Researcher: What surface does this minibinder cover on its target, a GGDEF domain-containing protein from Photobacterium?

Target: MTSVAIGYYLMKKIAVITSPIDTFIKESTFIVPMQSESKNDNININHHFNNIINTTKDGVYCSRTNLLNRKYFIQHANIIIQKRHNDFALLFIDLDNLKTINDTLGHHYGDDVIKMFAQHVTSFFNQPSDLMGRFGGDEFIVLTDNFSNEIDLIAKLQSLNTELSGSVSNGNIIIPFSASIGVALTDNNTRDIEQLIINADKAVYDSKKNGKNCYSFYVNH

Starting binder: MTEKEMKKRIVGNQIYLLALKLDLSDEQVKQVFKLAKKKGIKTLKKVLKELQELYEEYKKIPDKEEAKKIYRKKGKKIFDKYMKLPDEDD

Co-folded model of the target and the binder:
């Protein structure tokens, strides 16, 4: 088999893999080995193909937080929702006061708060089935089925609000931060991820109206 | 959460998604949770690689109804293998 024929064969396999559903699996696999550091022997094995994979990996994760972007969060969430029939909660998490932190203390402080949020959300939602993304500068999204009932979910939301609250300071000025959380639950009639996001986003509005640093459930009429 | 723990979480999530795309059973999904809790990142990357190879075969099969039972058995062999082996990340 000539080098040209091998290259053509590999190009055809890549094209088959780049279907919308399969793209995540390929990119996620190589992103994780590349992000595992130089201490792992995997770097030497994958060097030849890393340039191609790294280019596609930039379109999957937020480089600042290592959370999924909006597009790939929705793609992964659709897989989970289609294949699983249990109840899910979609959490829309809006970081309170990020603009004030950026405008007053500078973007370096805002970036530090964003990284802290991502770390705390990832630690809090620690199951393989928990899916996390960053939709914008101050917007985080979670899909989880890791709750036994509504009482357990409420306790988790209260703990999450506590975990995501604090303050940042440059020594002279202290600015508080917190999270306003909107929650939408799946039911027999609502298992569309786009609709769950819309519903959870509406619930964020209620949390902001109730004074921020809280959670609200989307209630259908 | 450490950087290493964060990367391990990502690999665990990828294994879970592959298990779903392979149409593995609810019992096998529970095995993913057990593996992710019990094993280090080096072992989980090996599980991920074998499941990816298995999925490349599975996705080419037009009739998933006939394929499910065979590929569930192959997936079970992968999970059982790595549950038995000593963890390499220590």
């Amino acid at each position: 088999m000539t080098s040209v024929a091998i290259g053509y064969y590999l190009m055809k396999k890549i094209a088959v893999i780049t279907s919308p559903i399969d793209t995540f699996i390929k990119e996620s696999t190589f992103i994780v080995p590349m992000q595992s550091e130089s201490k792992n022997d995997n770097i030497n094995i994958n060097h030849h193909f890393n340039n191609i994979i790294n280019t596609t990996k930039d379109g999957v994760y937020c480089s600042r937080t290592n959370l999924l972007n909006r597009k790939y969060f929705i793609q992964h969430a659709n897989i989970i929702i289609q294949k699983r029939h249990n109840d899910f909660a979609l959490l829309f998490i809006d970081l309170d006061n990020l603009k004030t932190i950026n405008d007053t203390l500078g973007h370096h402080y805002g970036d530090d708060v964003i990284k802290m949020f991502a770390q705390h959300v990832t630690s809090f939602f620690n199951q393989p089935s928990d899916l996390m993304g960053r939709f914008g500068g101050d917007e985080f999204i979670v899909l989880t089925d890791n709750f036994s009932n509504e009482i357990d979910l409420i306790a988790k939301l209260q703990s999450l609000n506590t975990e995501l609250s604090g303050s940042v300071s440059n020594g002279n000025i202290i600015i508080p931060f917190s999270a306003s959380i909107g929650v939408a639950l799946t039911d027999n009639n609502t298992r569309d991820i786009e609709q769950l996001i819309i519903n959870a986003d509406k619930a964020v509005y209620d949390s902001k109206k109730n004074g921020k640093n809280c959670y609200s459930f989307y209630v259908n009429h | 959460m450490t950087e290493k723990e964060m990367k391990k979480r990502i690999v665990g999530n990828q294994i879970y998604l592959l298990a779903l795309k392979l149409d593995l059973s609810d019992e096998q999904v529970k095995q993913v949770f057990k593996l992710a809790k019990k094993k280090g990142i080096k072992t989980l990357k090996k599980v991920l690689k074998e499941l990816q190879e298995l999925y490349e075969e599975y996705k080419k099969i037009p009739d998933k109804e006939e394929a499910k039972k065979i590929y569930r058995k192959k997936g079970k062999k992968i999970f059982d293998k790595y549950m038995k082996l000593p963890d390499e990340d220590d």

Modeller: Its first two helices cover a partly hydrophobic stretch: the target helix bearing H76, I79, I80 and K83, the adjoining R84, the segment from T122 to S129, and a patch near I25. Every structure and binding outcome here is computed, not measured. Mutations always belong to the binder, and each round builds on the best design so far, the reference.

Researcher: Round 1 combines K37->E and K68->N. Neither lysine has a steady target contact.

Modeller: Predicted binding is essentially unchanged, so the reference stays. The pose shifts, but the replacements also lack steady contacts, which probably explains the indifference.

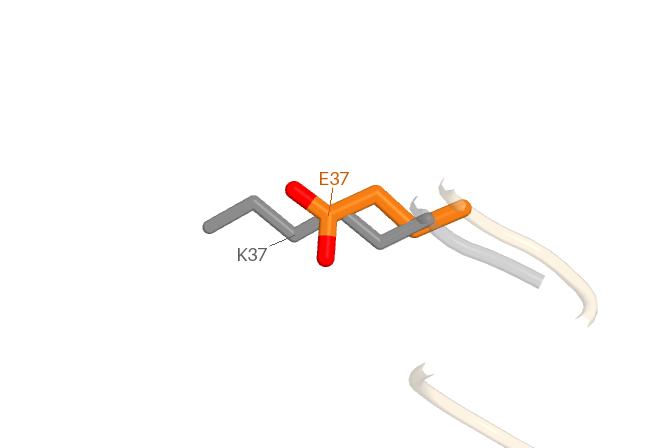
K37->E has no target residue near enough to draw; close-ups show old side chains gray, new ones orange and target residues blue. Only one of the repeated predictions is pictured each time, with dashes for its possible hydrogen bonds; the text follows the consensus of the predictions, so the two can differ.

Researcher: Round 2 makes M1->Q and L20->R. M1 rests on target T122 and S123, and L20 on I80, K83 and R84.

Modeller: The pair is predicted to destabilize the complex severely, leaving no reliable pose. Arginine may be repelled by target K83 and R84, but either mutation could be responsible.

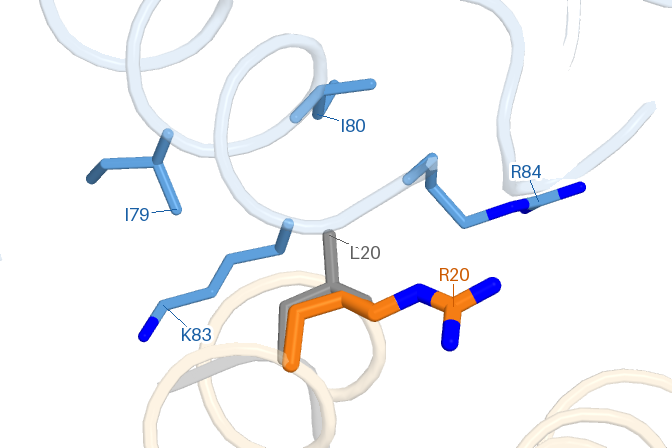
L20->R beside target I79, I80, K83 and R84.

Researcher: Round 3 tries Q52->R and Y71->F. Q52 grazes target I25, while Y71 has no lasting contact.

Modeller: This underperforms badly in silico, with no dependable placement of the binder. Such sparse contacts explain neither the loss nor which mutation causes it.

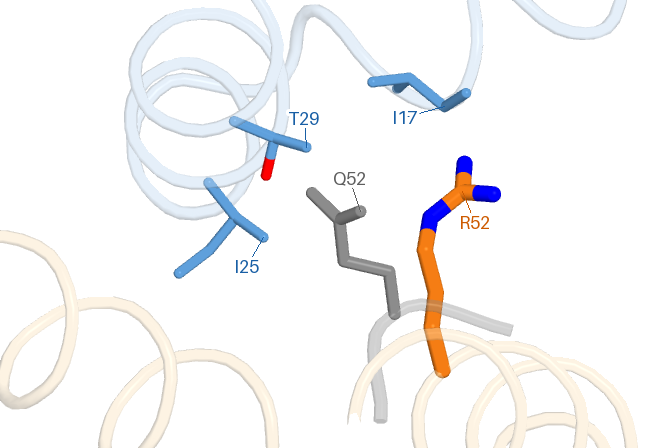
Q52->R overlaid on the earlier pose, near target I17, I25 and T29.

Researcher: What about M6->F in round 4? The methionine only brushes target T65 and T122.

Modeller: It performs about equally in silico and is not kept. In a shifted pose, the ring lies against target N66 and T122, apparently for no net gain.

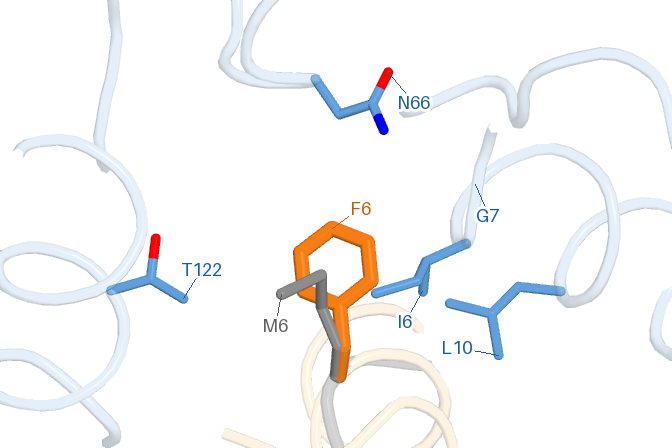
M6->F near target N66 and T122, with the old binder overlaid on the new pose.

Researcher: Round 5 is Y16->K. This first-helix tyrosine packs against target I80, P128 and S129.

Modeller: It is predicted to diminish binding sharply, and no convincing pose emerges. A flexible, charged chain may be a poor substitute for tyrosine between isoleucine and proline.

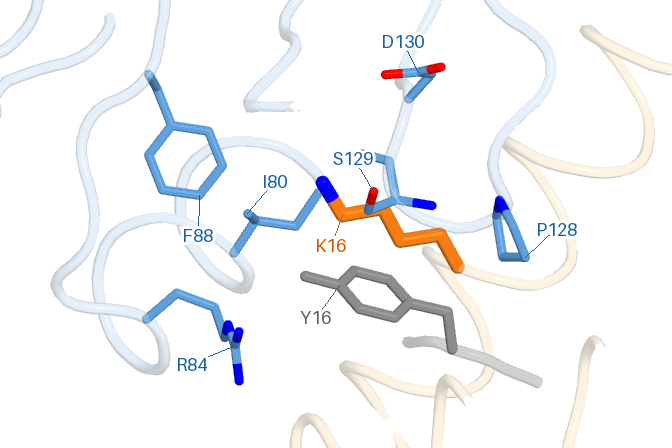
Y16->K overlaid on the earlier pose, among target I80, R84, P128 and S129.

Researcher: Round 6 tries Y16->F at that same site, removing just the hydroxyl.

Modeller: It too underperforms heavily in silico, without a trustworthy pose. The ring alone seems insufficient, although tyrosine shows no hydrogen bond to the target that would explain why.

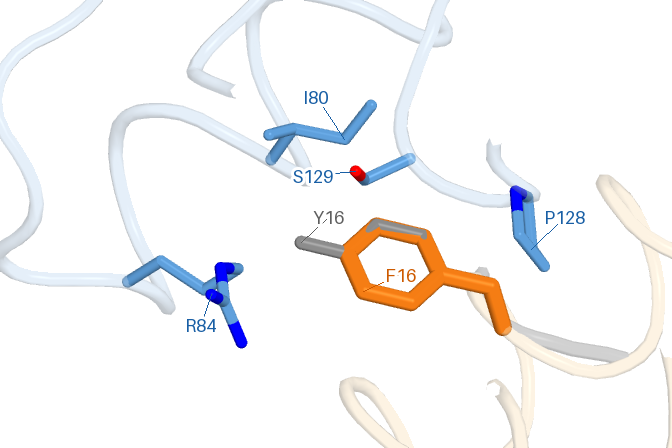
Y16->F with target I80, R84, P128 and S129.

Researcher: Round 7 makes R9->V. The arginine hydrogen-bonds to the backbone of target T122 and leans on N126.

Modeller: Valine is predicted to stabilize the complex, and this becomes the reference. The binder shifts, with V9 packing against both T122 and N126. A compact side chain may fit here well enough to outweigh the lost hydrogen bond.

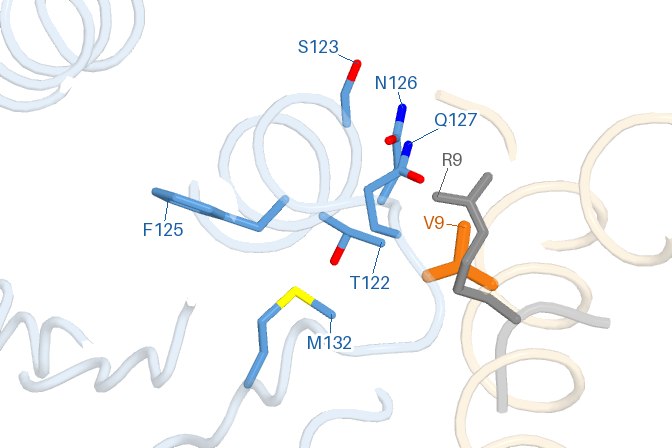
R9->V beside target T122, F125 and N126.

Researcher: And V29->F in round 8? That second-helix valine hardly reaches target R84.

Modeller: A large drop in binding is predicted, with no credible pose. The ring might disturb the binder's own packing, but the contacts cannot tell us.

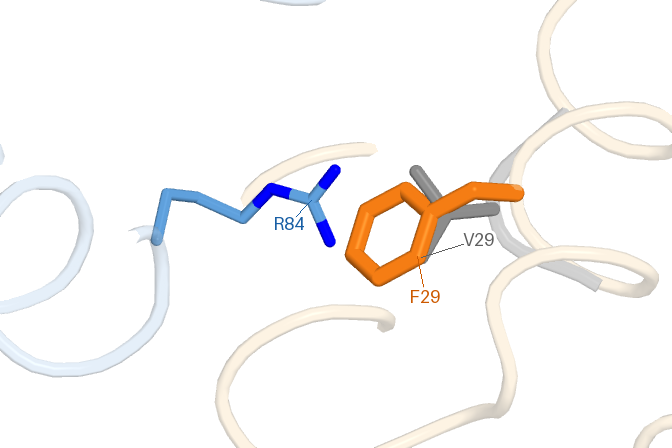
V29->F overlaid on the earlier pose, near target R84.

Researcher: Round 9 pairs N13->H with M83->L. N13 hydrogen-bonds to the target backbone at P128 and D130; binder M83 has no steady contact.

Modeller: Together they outperform the reference in silico, and both carry forward. H13 keeps those bonds and adds packing on target L131, while binder L83 still has no steady contact. As the pose adjusts, binder L17 trades target I80 for I79. Histidine is the more obvious contributor, but neither mutation is tested alone.

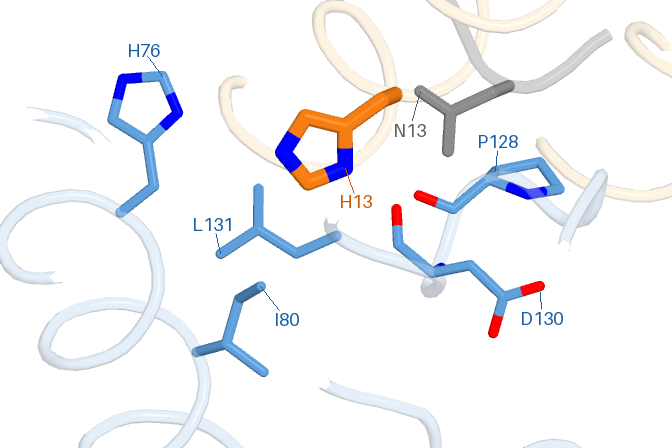
N13->H among target H76, P128, D130 and L131.

Researcher: Round 10 combines V9->R and F33->K. V9 touches target T122 and N126, and F33 lies across Q127, P128 and S129.

Modeller: The combination is predicted to diminish binding. R9 retains N126 and bonds to the backbone of target F125, while K33 hydrogen-bonds to S129 and forms a salt bridge with D145. Binder M6 loses target A118, Q119 and T122. The polar gains may not repay the lost packing, though the two mutations' effects are entangled.

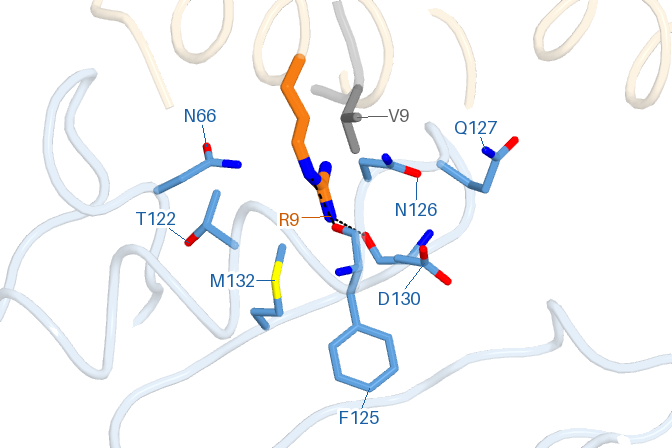
V9->R near target T122, F125 and N126.

Researcher: Round 11 tries L20->E, where leucine sits against target I80, K83 and R84.

Modeller: It is predicted to destabilize the complex greatly, and the pose becomes uncertain. Despite the positive charges nearby, the site probably needs hydrophobic contact with I80 and the carbon stems of K83 and R84.

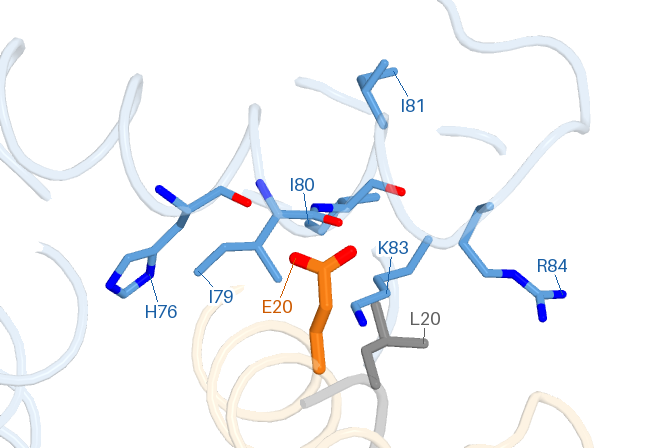
L20->E overlaid on the earlier pose, beside target I80, K83 and R84.

Researcher: Round 12 joins K21->L with V29->F. K21 now rests on target I79, and V29 skims R84.

Modeller: Predicted binding stays about level, so neither is kept. In a shifted pose, binder L21 meets target I21 and I25, and F29 still only skims R84. Given round 8, leucine may be offsetting a cost from phenylalanine.

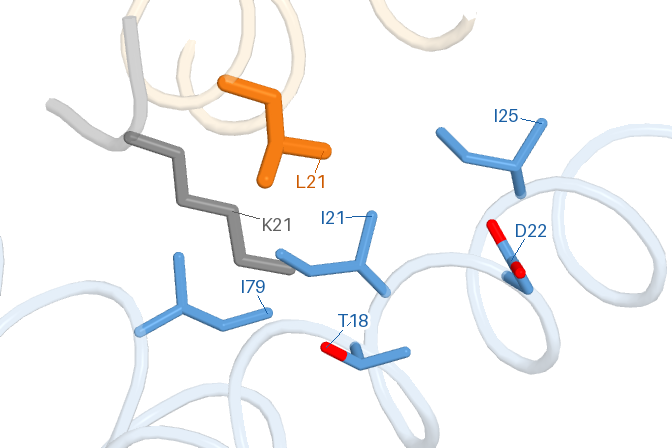
K21->L near target I21, D22, I25 and I79.

Researcher: Round 13 takes V29->F alone, from that same marginal contact with target R84.

Modeller: It underperforms by a wide margin in silico. The ring gains nothing at R84, and the binder moves: its K21 leaves target I79, and its D23 loses the salt bridge to K83. The extra bulk may unsettle this edge of the interface.

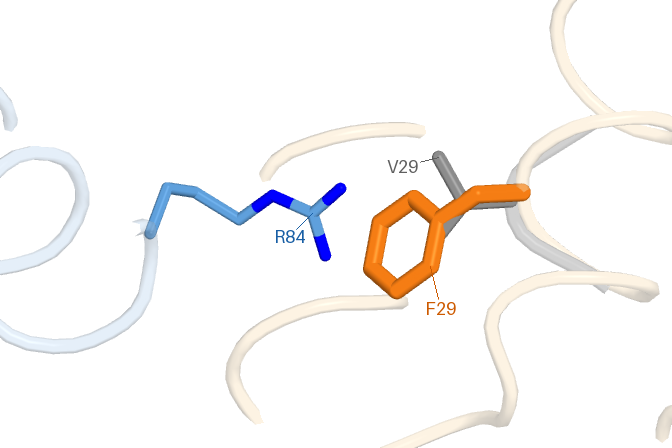
V29->F by target R84, with the old binder overlaid on the new pose.

Researcher: Round 14 takes K21->L alone, replacing the lysine on target I79.

Modeller: This is predicted to boost binding and becomes the reference. L21 stays on I79, a hydrophobic partner that plausibly suits leucine better. With the accompanying shift, binder H13 gains a hydrogen bond to target H76 and binder Q14 reaches T29, although binder M6 and I10 lose some packing.

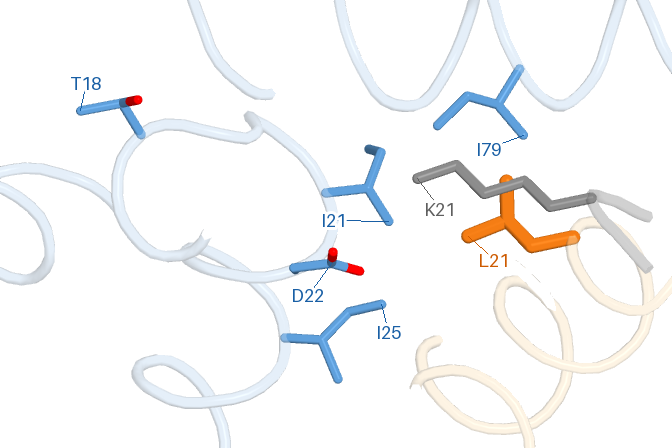
K21->L with target I21, I25 and I79.

Researcher: Round 15 combines M6->F and V29->F. M6 touches target T122, and V29 remains at the fringe of R84.

Modeller: Strong destabilization of the complex is predicted, with no reliable pose. Earlier single mutations cast suspicion on F29, but L21 is present as in round 12, so F6 may contribute.

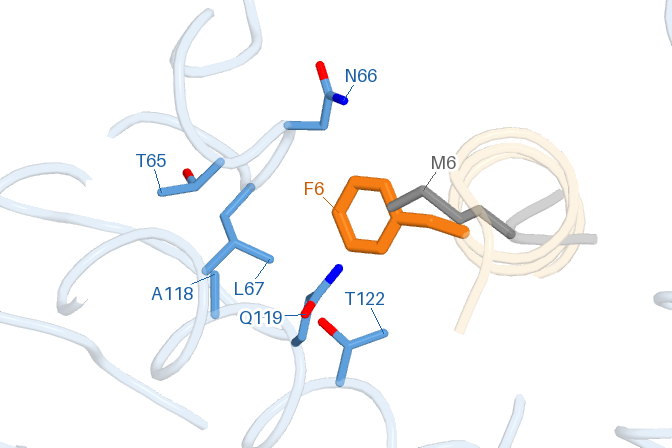
M6->F near target N66, A118, Q119 and T122.

Researcher: Round 16 is L20->A, shortening the side chain on target I80, K83 and R84.

Modeller: Alanine underperforms in silico. It reaches only K83, and the shifted binder loses its H13 bond to target H76 and its Q14 packing on T29. Leucine's size seems to matter alongside its hydrophobicity.

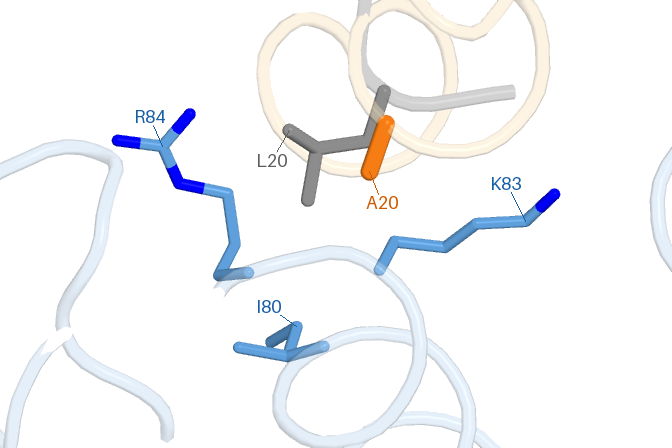
L20->A facing target I80, K83 and R84.

Researcher: Round 17 makes V9->R alone, replacing the valine against target T122 and N126.

Modeller: The reversal is predicted to diminish binding. Arginine regains its bond to the T122 backbone and keeps N126, but binder H13 loses its bond to target D130. The longer chain may hold the helix in a less favorable position.

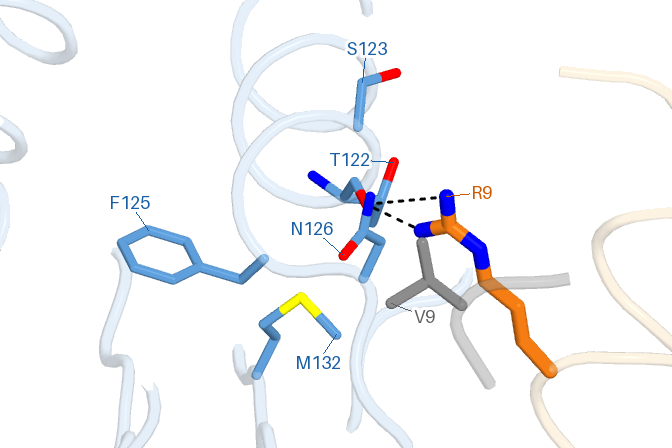
V9->R beside target T122, F125 and N126.

Researcher: Round 18 combines V9->R, at target T122 and N126, with L20->A, at I80, K83 and R84.

Modeller: The pair is predicted to diminish binding steeply. R9 bonds to the T122 backbone and touches both former partners, while A20 retains only K83. Despite some new contacts elsewhere, binder H13 loses target D130, M1 loses S123 and M6 loses T122. The two separate costs appear to accumulate.

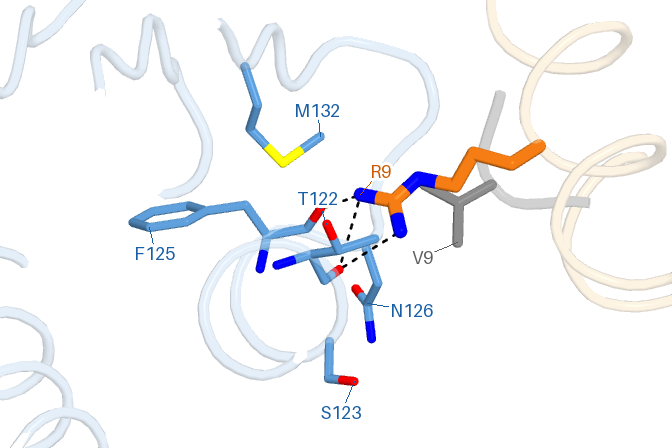
V9->R near target T122, S123 and N126.

Researcher: Which design comes out best?

Modeller: The reference from round 14, carrying R9->V, N13->H, K21->L and M83->L. It far outperforms the start in silico, with a confidently predicted interface.

Final binder: MTEKEMKKVIVGHQIYLLALLLDLSDEQVKQVFKLAKKKGIKTLKKVLKELQELYEEYKKIPDKEEAKKIYRKKGKKIFDKYLKLPDEDD

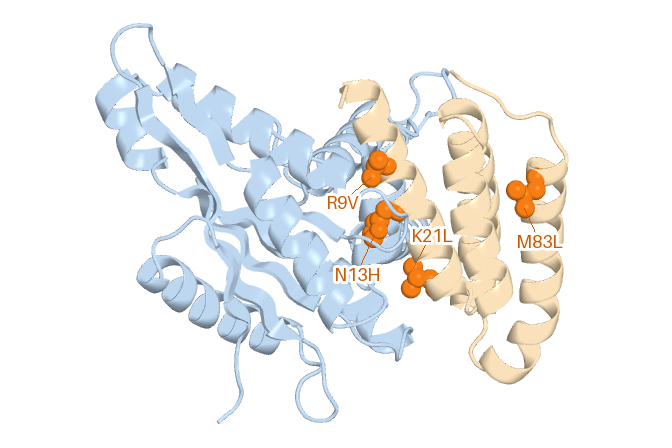
The final complex, with the target pale blue, the binder pale orange and side chains that differ from the start as orange spheres.

Researcher: So what does this target want from a binder?

Modeller: The predictions favor a first helix with compact valine at 9 against target T122 and N126, tyrosine at 16 between I80 and P128, and leucines at 20 and 21 covering I80 and I79. Histidine at 13 bonds to target H76 and the P128 and D130 backbone, though its predicted benefit comes paired with M83->L.

Around these, binder L17 packs on target H76 and I79, F33 covers P128, and D23 and D26 pair with K83 and R84, none of them tested singly. The predictions argue against arginine at binder position 9, lysine or phenylalanine at 16, a charged or tiny side chain at 20 and, in most settings, phenylalanine at 29.